Nanobody variants against a Kangiellaceae NUDIX hydrolase

A histidine sits on a helix near the C-terminus of this NUDIX hydrolase from Kangiellaceae, offering a ring that can both pack and form hydrogen bonds. The surface around it is the site considered here. None of these nanobodies has been made or tested, so all structures and effects on binding are predictions.

Target sequence: MSTMITLEQIQQALDAADEITPRTAKLRPSAVLVPLIQKANGLHILLTQRSEHLRHHAGQISFPGGSMDDTDNDLVHTALRETEEEVGIPQTDIEVLGKLPLQPTGSGFLIQPVVGILPDNVELVLCQDEVSSAFEAPLDFMFNPDNQIHSYREYGGKNYSIYSIPYDGWNIWGATANIIVKFSQLINHSAYIDKL

Starting nanobody: EVQLVESGGGVVQPGGSLRLSCAASGFNLDEYFMSWVRQAPGKGPEWVSSISELLGVWLYADSVKGRFTISRDNSKNTLYLQMNSLRPEDTALYYCARDRGGRRKLGYDYSSQGTLVTVSS

In silico complex, binder last:
């Protein structure tokens, strides 16, 4: 199987997927952008490092995003608005490809991941209060199961998968890693069924 | 040890319905991508539908969207395919398969033998 993941494969997988039944009303709506950049050597994914000043998850690697607010028409708009606020990319410059399955959090939020394409020549303007740095990681690295460290935690009689993806001195984990792993599994499954 | 046993095939008229079952033993269905695959006479295998509870997704080939529904019953460790509005071109040997998921070796590692569905007037 080819290791080069293409936008066509991503679009096919996103178009084919049905969204599951919505989570309970107790979880508050939020969204993140899963930002893709096409480079000569393959697709890359943009990740941010949370500011060390933040109360929660300081220094943690995350996607740009946040809570839905009154100005948002839907969670896609939430993802685009929060991305513009945090890393300075105009909403009109982002091409939305689709959505990934909802990701619940232990903090009471339900995250809608939205997959989008950034311009090739994107320049970032980081909101220093929220984001201390940003970096691009190769998508084929992030989607390779060999780089995804999997463990289980038993809690309340149920097993919960926990993933970690070490990359270039960073460690991506928590909801961010879960989103990447789920994205990779969807894409890898879609690529396999196309070859049948 | 790991087994997938399907049932529910038969002969049905166009526009009719059938429900296929795939009983799993030796593993839990909710831990894997599970698929239905069909093979029409003289043709190669064609993916029909997949489900992953872990990922929270239900997937369908375009040729069956709106007509077929994949589901499962965890208490019986059984996968189902509800097939409605059947057409002659749905005639095929249907089998279920387990995807390795995020394991190193991609593809299906176990499959059932298949049950014949014939749609004819």
């Amino acid at each position: 199987m080819s290791t080069m993941i293409t936008l066509e494969q991503i679009q096919q997988a996103l178009d084919a997927a049905d969204e599951i039944t919505p989570r309970t009303a107790k979880l508050r709506p939020s969204a993140v952008l899963v930002p893709l950049i096409q480079k000569a050597n393959g697709l890359h994914i943009l990740l941010t490092q949370r500011s060390e000043h933040l109360r929660h998850h300081a220094g943690q690697i995350s996607f740009p995003g946040g809570s839905m607010d009154d100005t948002d028409n839907d969670l896609v708009h939430t993802a685009l608005r929060e991305t513009e606020e945090e890393v300075g990319i105009p909403q009109t410059d982002i091409e939305v490809l689709g959505k990934l399955p909802l990701q619940p959090t232990g903090s009471g939020f339900l995250i809608q991941p939205v997959v989008g394409i950034l311009p090739d020549n994107v320049e970032l303007v980081l909101c220093q209060d929220e984001v201390s740095s940003a970096f691009e990681a190769p998508l084929d690295f992030m989607f390779n199961p060999d780089n995804q460290i999997h463990s289980y935690r038993e809690y309340g009689g149920k097993n919960y998968s926990i993933y970690s993806i070490p990359y270039d001195g960073w460690n991506i984990w928590g909801a961010t890693a879960n989103i990447i792993v789920k994205f990779s599994q969807l894409i890898n499954h879609s690529a396999y069924i196309d070859k049948l | 040890e790991v087994q997938l046993v399907e049932s529910g095939g038969g002969v049905v008229q166009p526009g009719g319905s059938l429900r296929l079952s795939c009983a799993a033993s030796g593993f839990n269905l909710d831990e894997y991508f599970m698929s239905w695959v069909r093979q029409a006479p003289g043709k190669g295998p064609e993916w029909v539908s997949s489900i992953s509870e872990l990922l929270g997704v239900w997937l369908y080939a375009d040729s069956v969207k709106g007509r077929f529904t994949i589901s499962r019953d965890n208490s019986k460790n059984t996968l189902y395919l509800q097939m409605n509005s059947l057409r002659p071109e749905d005639t095929a040997l249907y089998y279920c398969a387990r995807d390795r998921g995020g394991r190193r070796k991609l593809g299906y590692d176990y499959s059932s033998q298949g049950t014949l569905v014939t749609v004819s007037s």

Numbering is sequential along each chain and follows no antibody scheme. Mutations are always in the binder. Each design is compared with the parent sequence, the best so far, and its mutations are carried forward only if it ranks higher.

Problem: What do Asp99Ser and Gly102Trp do in CDR3, the third binding loop?

Solution: The design ranks lower. It removes a charge and puts a bulky ring at a flexible position, but neither it nor the starting nanobody can be placed reliably on the target, so contacts offer no explanation.

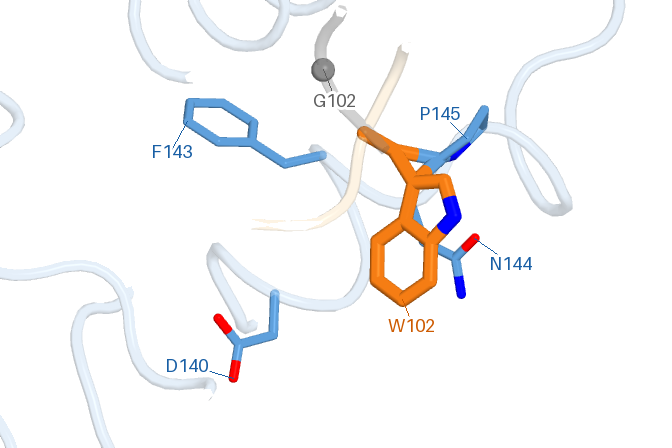
Gly102Trp near target Asp140, Phe143, Asn144 and Pro145, with the parent overlaid on the variant's pose, the old side chain gray, the new one orange and target residues blue. Dashes in these pictures mark polar contacts in a single prediction; only those that persist from model to model count as bonds in the text.

Problem: How does the combination of Phe33Leu in CDR1, Gly56Trp in CDR2 and Tyr108Leu in CDR3 fare?

Solution: It is inferior by the score. Two aromatic rings give way to leucines while a glycine gains a large side chain. The binder's placement remains uncertain, and no single mutation can be blamed.

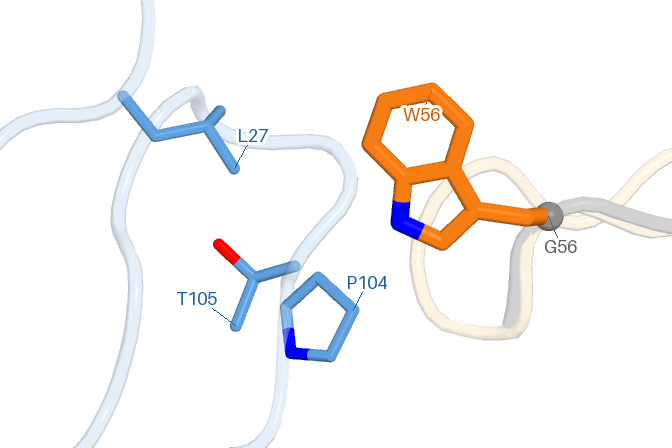
Gly56Trp near target Leu27, Pro104 and Thr105, with the parent overlaid on the variant's pose.

Problem: What follows from Trp58Arg alone, in CDR2?

Solution: The mutation is predicted to be helpful and enters the parent sequence. The binder now has a defined position, with Arg58 resting against target loop residue Asp18 and their backbones hydrogen bonded. That bond does not require arginine, but a flexible, positive side chain may suit this acidic neighbor better than a bulky indole.

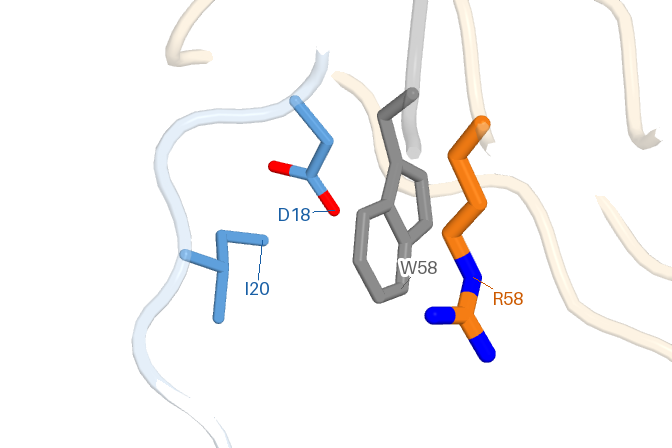
Trp58Arg beside target Asp18 and Ile20.

Problem: What happens with Phe33Tyr, Ser50Gln and Gly102Ser together?

Solution: This design ranks far lower. In the parent, Phe33 and Ser50 lie against target His189, Ser50 hydrogen bonds to it, and Gly102 grazes target Asn188 and His189. All three replacements are larger, and the model no longer settles on a placement. Crowding around the histidine is a plausible cause.

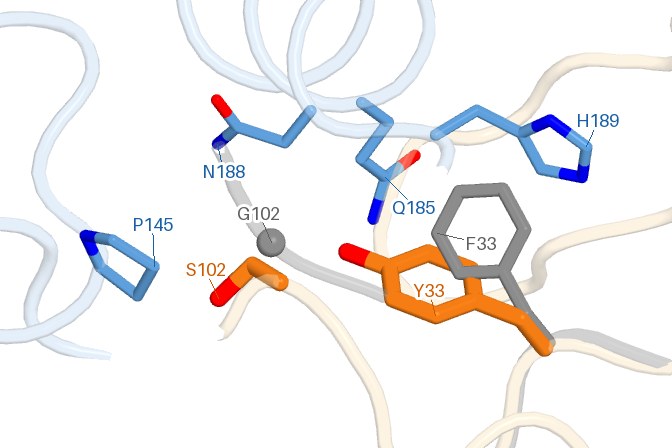
Phe33Tyr and Gly102Ser, overlaid on the parent's pose, near target Pro145, Gln185, Asn188 and His189.

Problem: How does CDR3 respond to Leu106Gly and Tyr108Phe?

Solution: The pair is superior by the score, and both are kept. Neither old residue has a consistent contact. Now Gly106 brushes target Tyr192, while Phe108 makes a backbone hydrogen bond to that tyrosine and packs against it and target Leu196. Shedding a side chain and a hydroxyl may let the loop approach this hydrophobic patch, though the two effects cannot be separated.

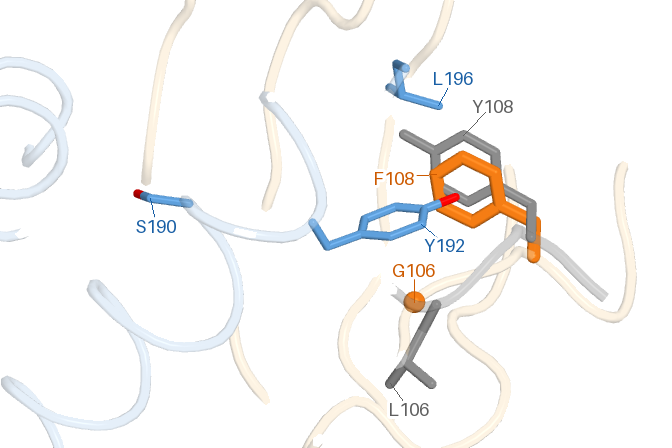
Tyr108Phe and Leu106Gly near target Ser190, Tyr192 and Leu196.

Problem: What is the effect of Ser50Tyr with Arg103Ala?

Solution: They are predicted to be very harmful. The parent's Ser50 hydrogen bonds to target His189, and its Arg103 lies against target Pro145 and forms a salt bridge with target Asp146. The variant has no dependable placement, perhaps because tyrosine overfills the serine's space, because the charge is gone, or both.

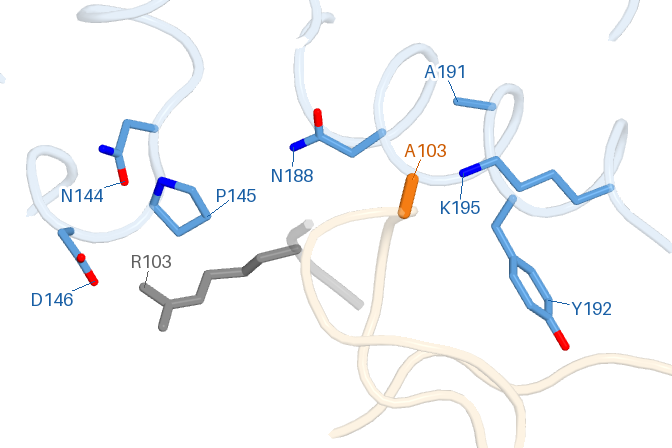
Arg103Ala, overlaid on the parent's pose, with target residues including Pro145, Asp146 and Tyr192.

Problem: Where do Ser52Gln, Val57Met and Phe108Met leave the design?

Solution: It ranks higher and becomes the parent sequence. Met57 keeps valine's contacts with target Lys182 and Leu186 and also reaches target Pro101, as suits a longer hydrophobic chain. Gln52 gives up serine's hydrogen bond and packing with target Gln185, while Met108 keeps both interactions with target Tyr192 but loses target Leu196.

The whole binder also shifts. Its Leu55 gains target Gln185, its Leu59 gains target Ala17, and its Asp99 hydrogen bonds to target His189. Binder Glu53, Leu54 and Leu55 lose contacts with target Gln185, His150 and Tyr163, respectively. The gain cannot be assigned to one mutation.

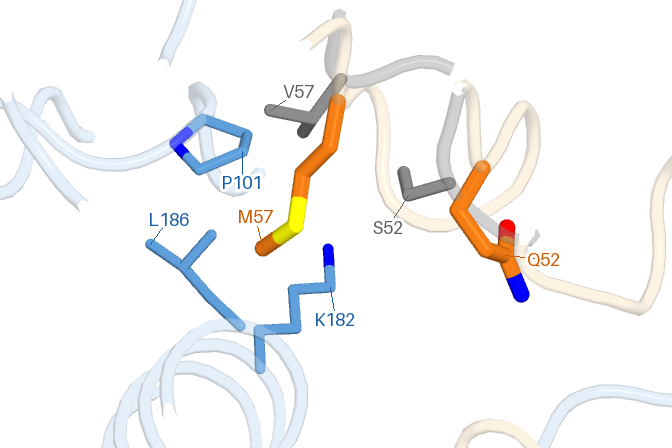
Val57Met and Ser52Gln with target Pro101, Lys182 and Leu186, the parent overlaid on the variant's pose.

Problem: What comes of Phe33Asn, Leu59Ile and Arg103Leu?

Solution: The result is far inferior by the score. In the parent, Phe33 covers target Gln185 and His189, Leu59 fits against target Ala16, Ala17 and Leu186, and Arg103 meets target His150. The variant cannot be positioned with confidence. Losing the ring or moving the leucine's branch point could each disturb the packing.

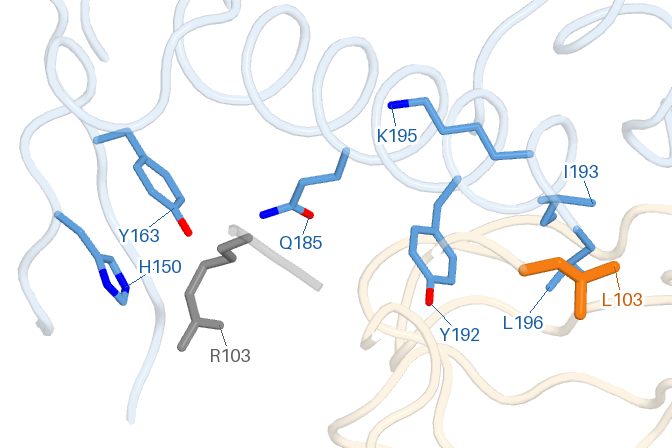
Arg103Leu, overlaid on the parent's pose, with target residues including His150, Tyr163 and Gln185.

Problem: How do Phe33His and Met108Leu compare with the parent sequence?

Solution: They rank far lower, and the placement becomes uncertain. Histidine puts a smaller, more polar ring where Phe33 meets target Gln185 and His189. Leucine puts a branched chain where Met108 meets target Tyr192. Either could spoil the fit along the helix.

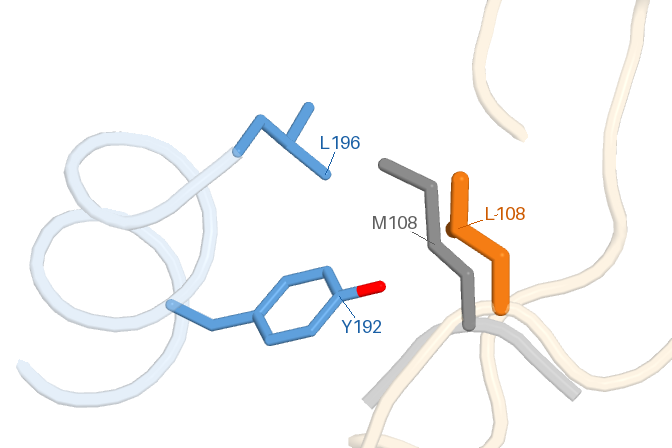
Met108Leu near target Tyr192 and Leu196.

Problem: What if Met57Val is paired with Gly106Pro?

Solution: The pairing is predicted to be very harmful, leaving no reliable pose. Valine shortens the side chain that spans target Pro101, Lys182 and Leu186, and proline stiffens the loop where Gly106 skims target Tyr192. Earlier parents dock with Val57, which casts suspicion on the proline without isolating it.

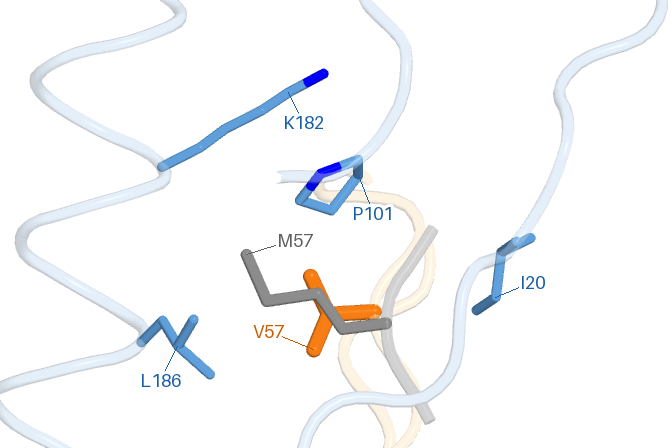
Met57Val near target Ile20, Pro101, Lys182 and Leu186.

Problem: What does one added methyl group, Gly107Ala, do?

Solution: The design ranks far lower. Both residues make only glancing contact with target Tyr192, so the contacts do not explain the drop. The loop may need a backbone shape that glycine adopts more easily.

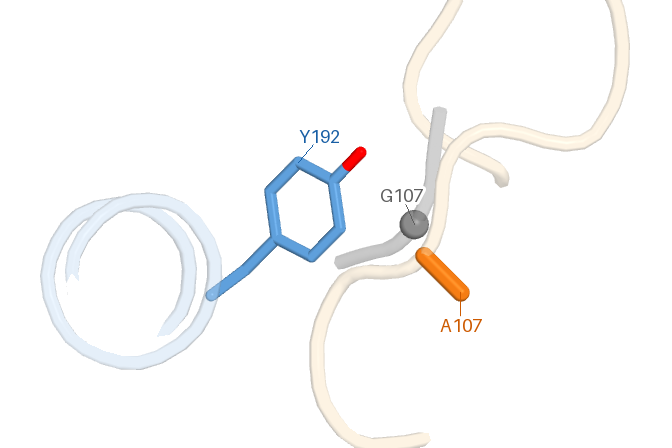
Gly107Ala beside target Tyr192.

Problem: How does Leu54Phe in CDR2 fare?

Solution: By the score it is far inferior. Leu54 has no persistent partner, whereas Phe54 lies against target Tyr163, Lys182 and Gln185. These added contacts do not account for the result, although fitting the ring in may strain its surroundings.

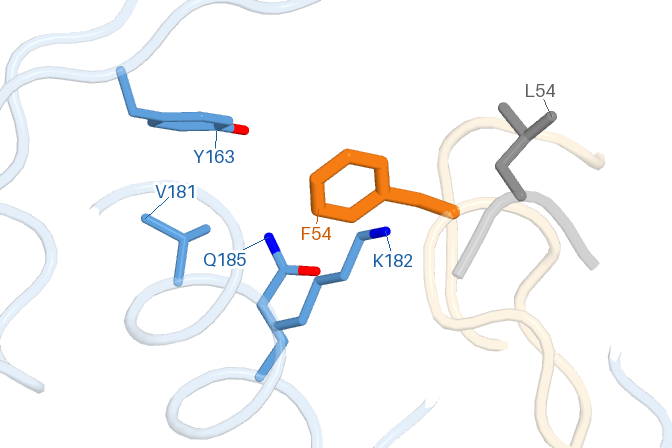
Leu54Phe near target Tyr163, Val181, Lys182 and Gln185.

Problem: What results from Leu55Ile, Arg58Thr and Met108Phe?

Solution: Together they are predicted to be harmful. Ile55 still meets target Lys182 and Gln185, Thr58 retains the backbone bond to target Asp18 and adds target Ile20, and Phe108 keeps target Tyr192 and adds target Leu196. Binder Ile51 and Gly56 also gain target Ile20, while Met57 trades target Lys182 for target Ala17. That trade, or the loss of positive charge near the aspartate, may outweigh the additions.

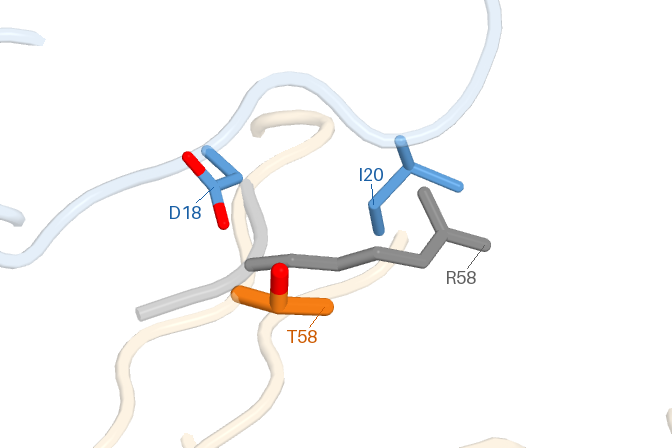
Arg58Thr beside target Asp18 and Ile20.

Problem: What does Phe33Tyr do by itself?

Solution: It ranks far lower. The ring still sits on target Gln185 and His189, but binder Met57 loses target Lys182. Since only a hydroxyl is added, this spot seems to tolerate extra bulk or polarity poorly.

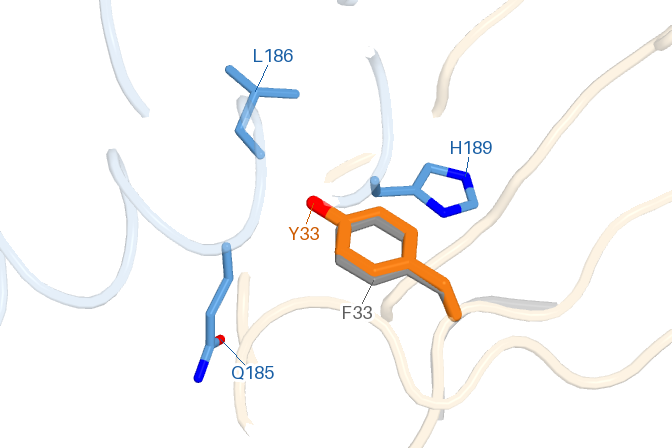
Phe33Tyr near target Gln185, Leu186 and His189.

Problem: How do Ser50Gly and Gly106Ala affect the design?

Solution: They make it far inferior by the score, and its position on the target is unresolved. Glycine removes the serine hydroxyl available to bond with target His189, and alanine adds bulk close to target Tyr192. Either could be responsible.

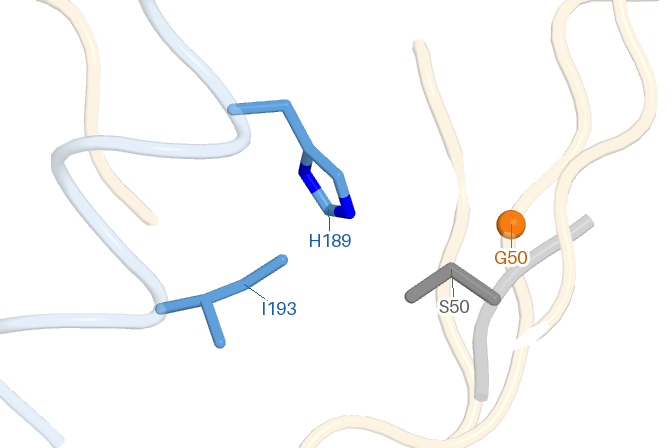
Ser50Gly near target His189 and Ile193.

Problem: What is the effect of Arg103His in CDR3?

Solution: The mutation is predicted to be harmful. Arg103 leans on target His150, whereas His103 finds no lasting contact, probably because it lacks arginine's reach.

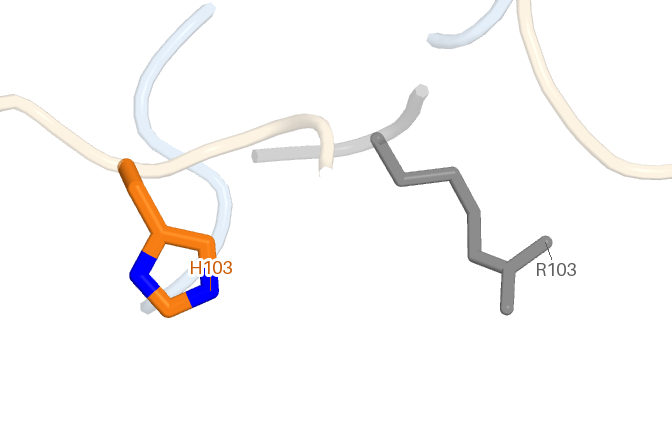
Arg103His, with the parent overlaid on the variant's pose and no target residue near enough to draw.

Problem: What happens with Asp99Tyr and Gly102Met?

Solution: The design ranks higher, and both mutations are kept. Tyr99 gives up aspartate's hydrogen bond to target His189 but packs against both that ring and target Tyr192. Met102 rests on target Gln185, which glycine only grazes. Fuller coverage of the helix may explain the gain, though neither mutation is tried alone.

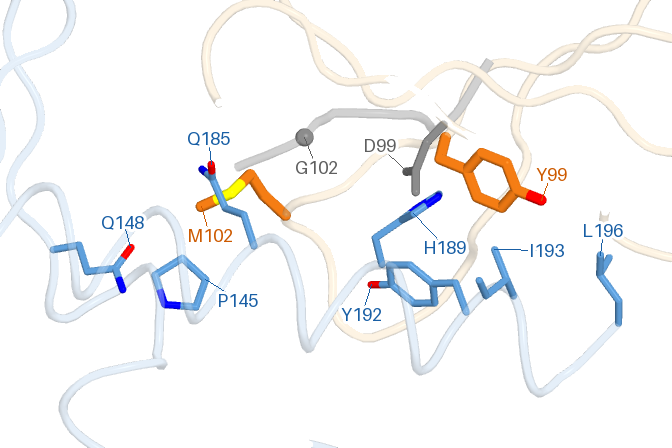
Asp99Tyr and Gly102Met with target residues including Gln185, His189 and Tyr192.

This last design is the best overall, ranking far higher than the start, with a confidently predicted interface. It carries Ser52Gln, Val57Met, Trp58Arg, Asp99Tyr, Gly102Met, Leu106Gly and Tyr108Met.

Final sequence: EVQLVESGGGVVQPGGSLRLSCAASGFNLDEYFMSWVRQAPGKGPEWVSSIQELLGMRLYADSVKGRFTISRDNSKNTLYLQMNSLRPEDTALYYCARYRGMRRKGGMDYSSQGTLVTVSS

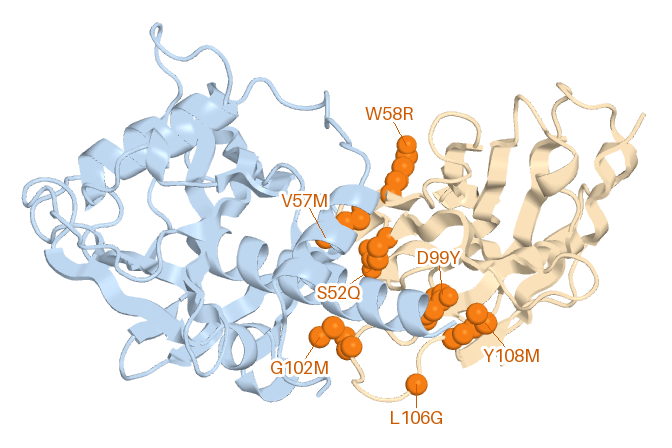
The whole final complex, with the target pale blue, the binder pale orange and side chains that differ from the start as orange spheres.

The predictions favor a binder that surrounds target His189 with phenylalanine at 33, a small hydrogen-bonding serine at 50 and tyrosine at 99. Hydrophobic side chains cover the nearby surface: binder Trp47 on target Ile193, binder Leu55 and Met102 on target Gln185, and binder Met57 and Leu59 around target Leu186. Along the edge, binder Arg58 and Tyr60 pair backbones with target Asp18 and Ala16, and binder Lys65 bonds to the backbone of target Asp15. In CDR3, they favor a long arginine at 103 and glycines at 106 and 107, with Gly106 making a backbone hydrogen bond to target Tyr192.

The clearest things to avoid are tyrosine at binder position 33, phenylalanine at 54, tryptophan at 58, histidine at 103 and alanine at 107. Replacing Ser50 or Gly106 also looks unfavorable, though only combined mutations support that. More contacts do not by themselves mean better predicted binding.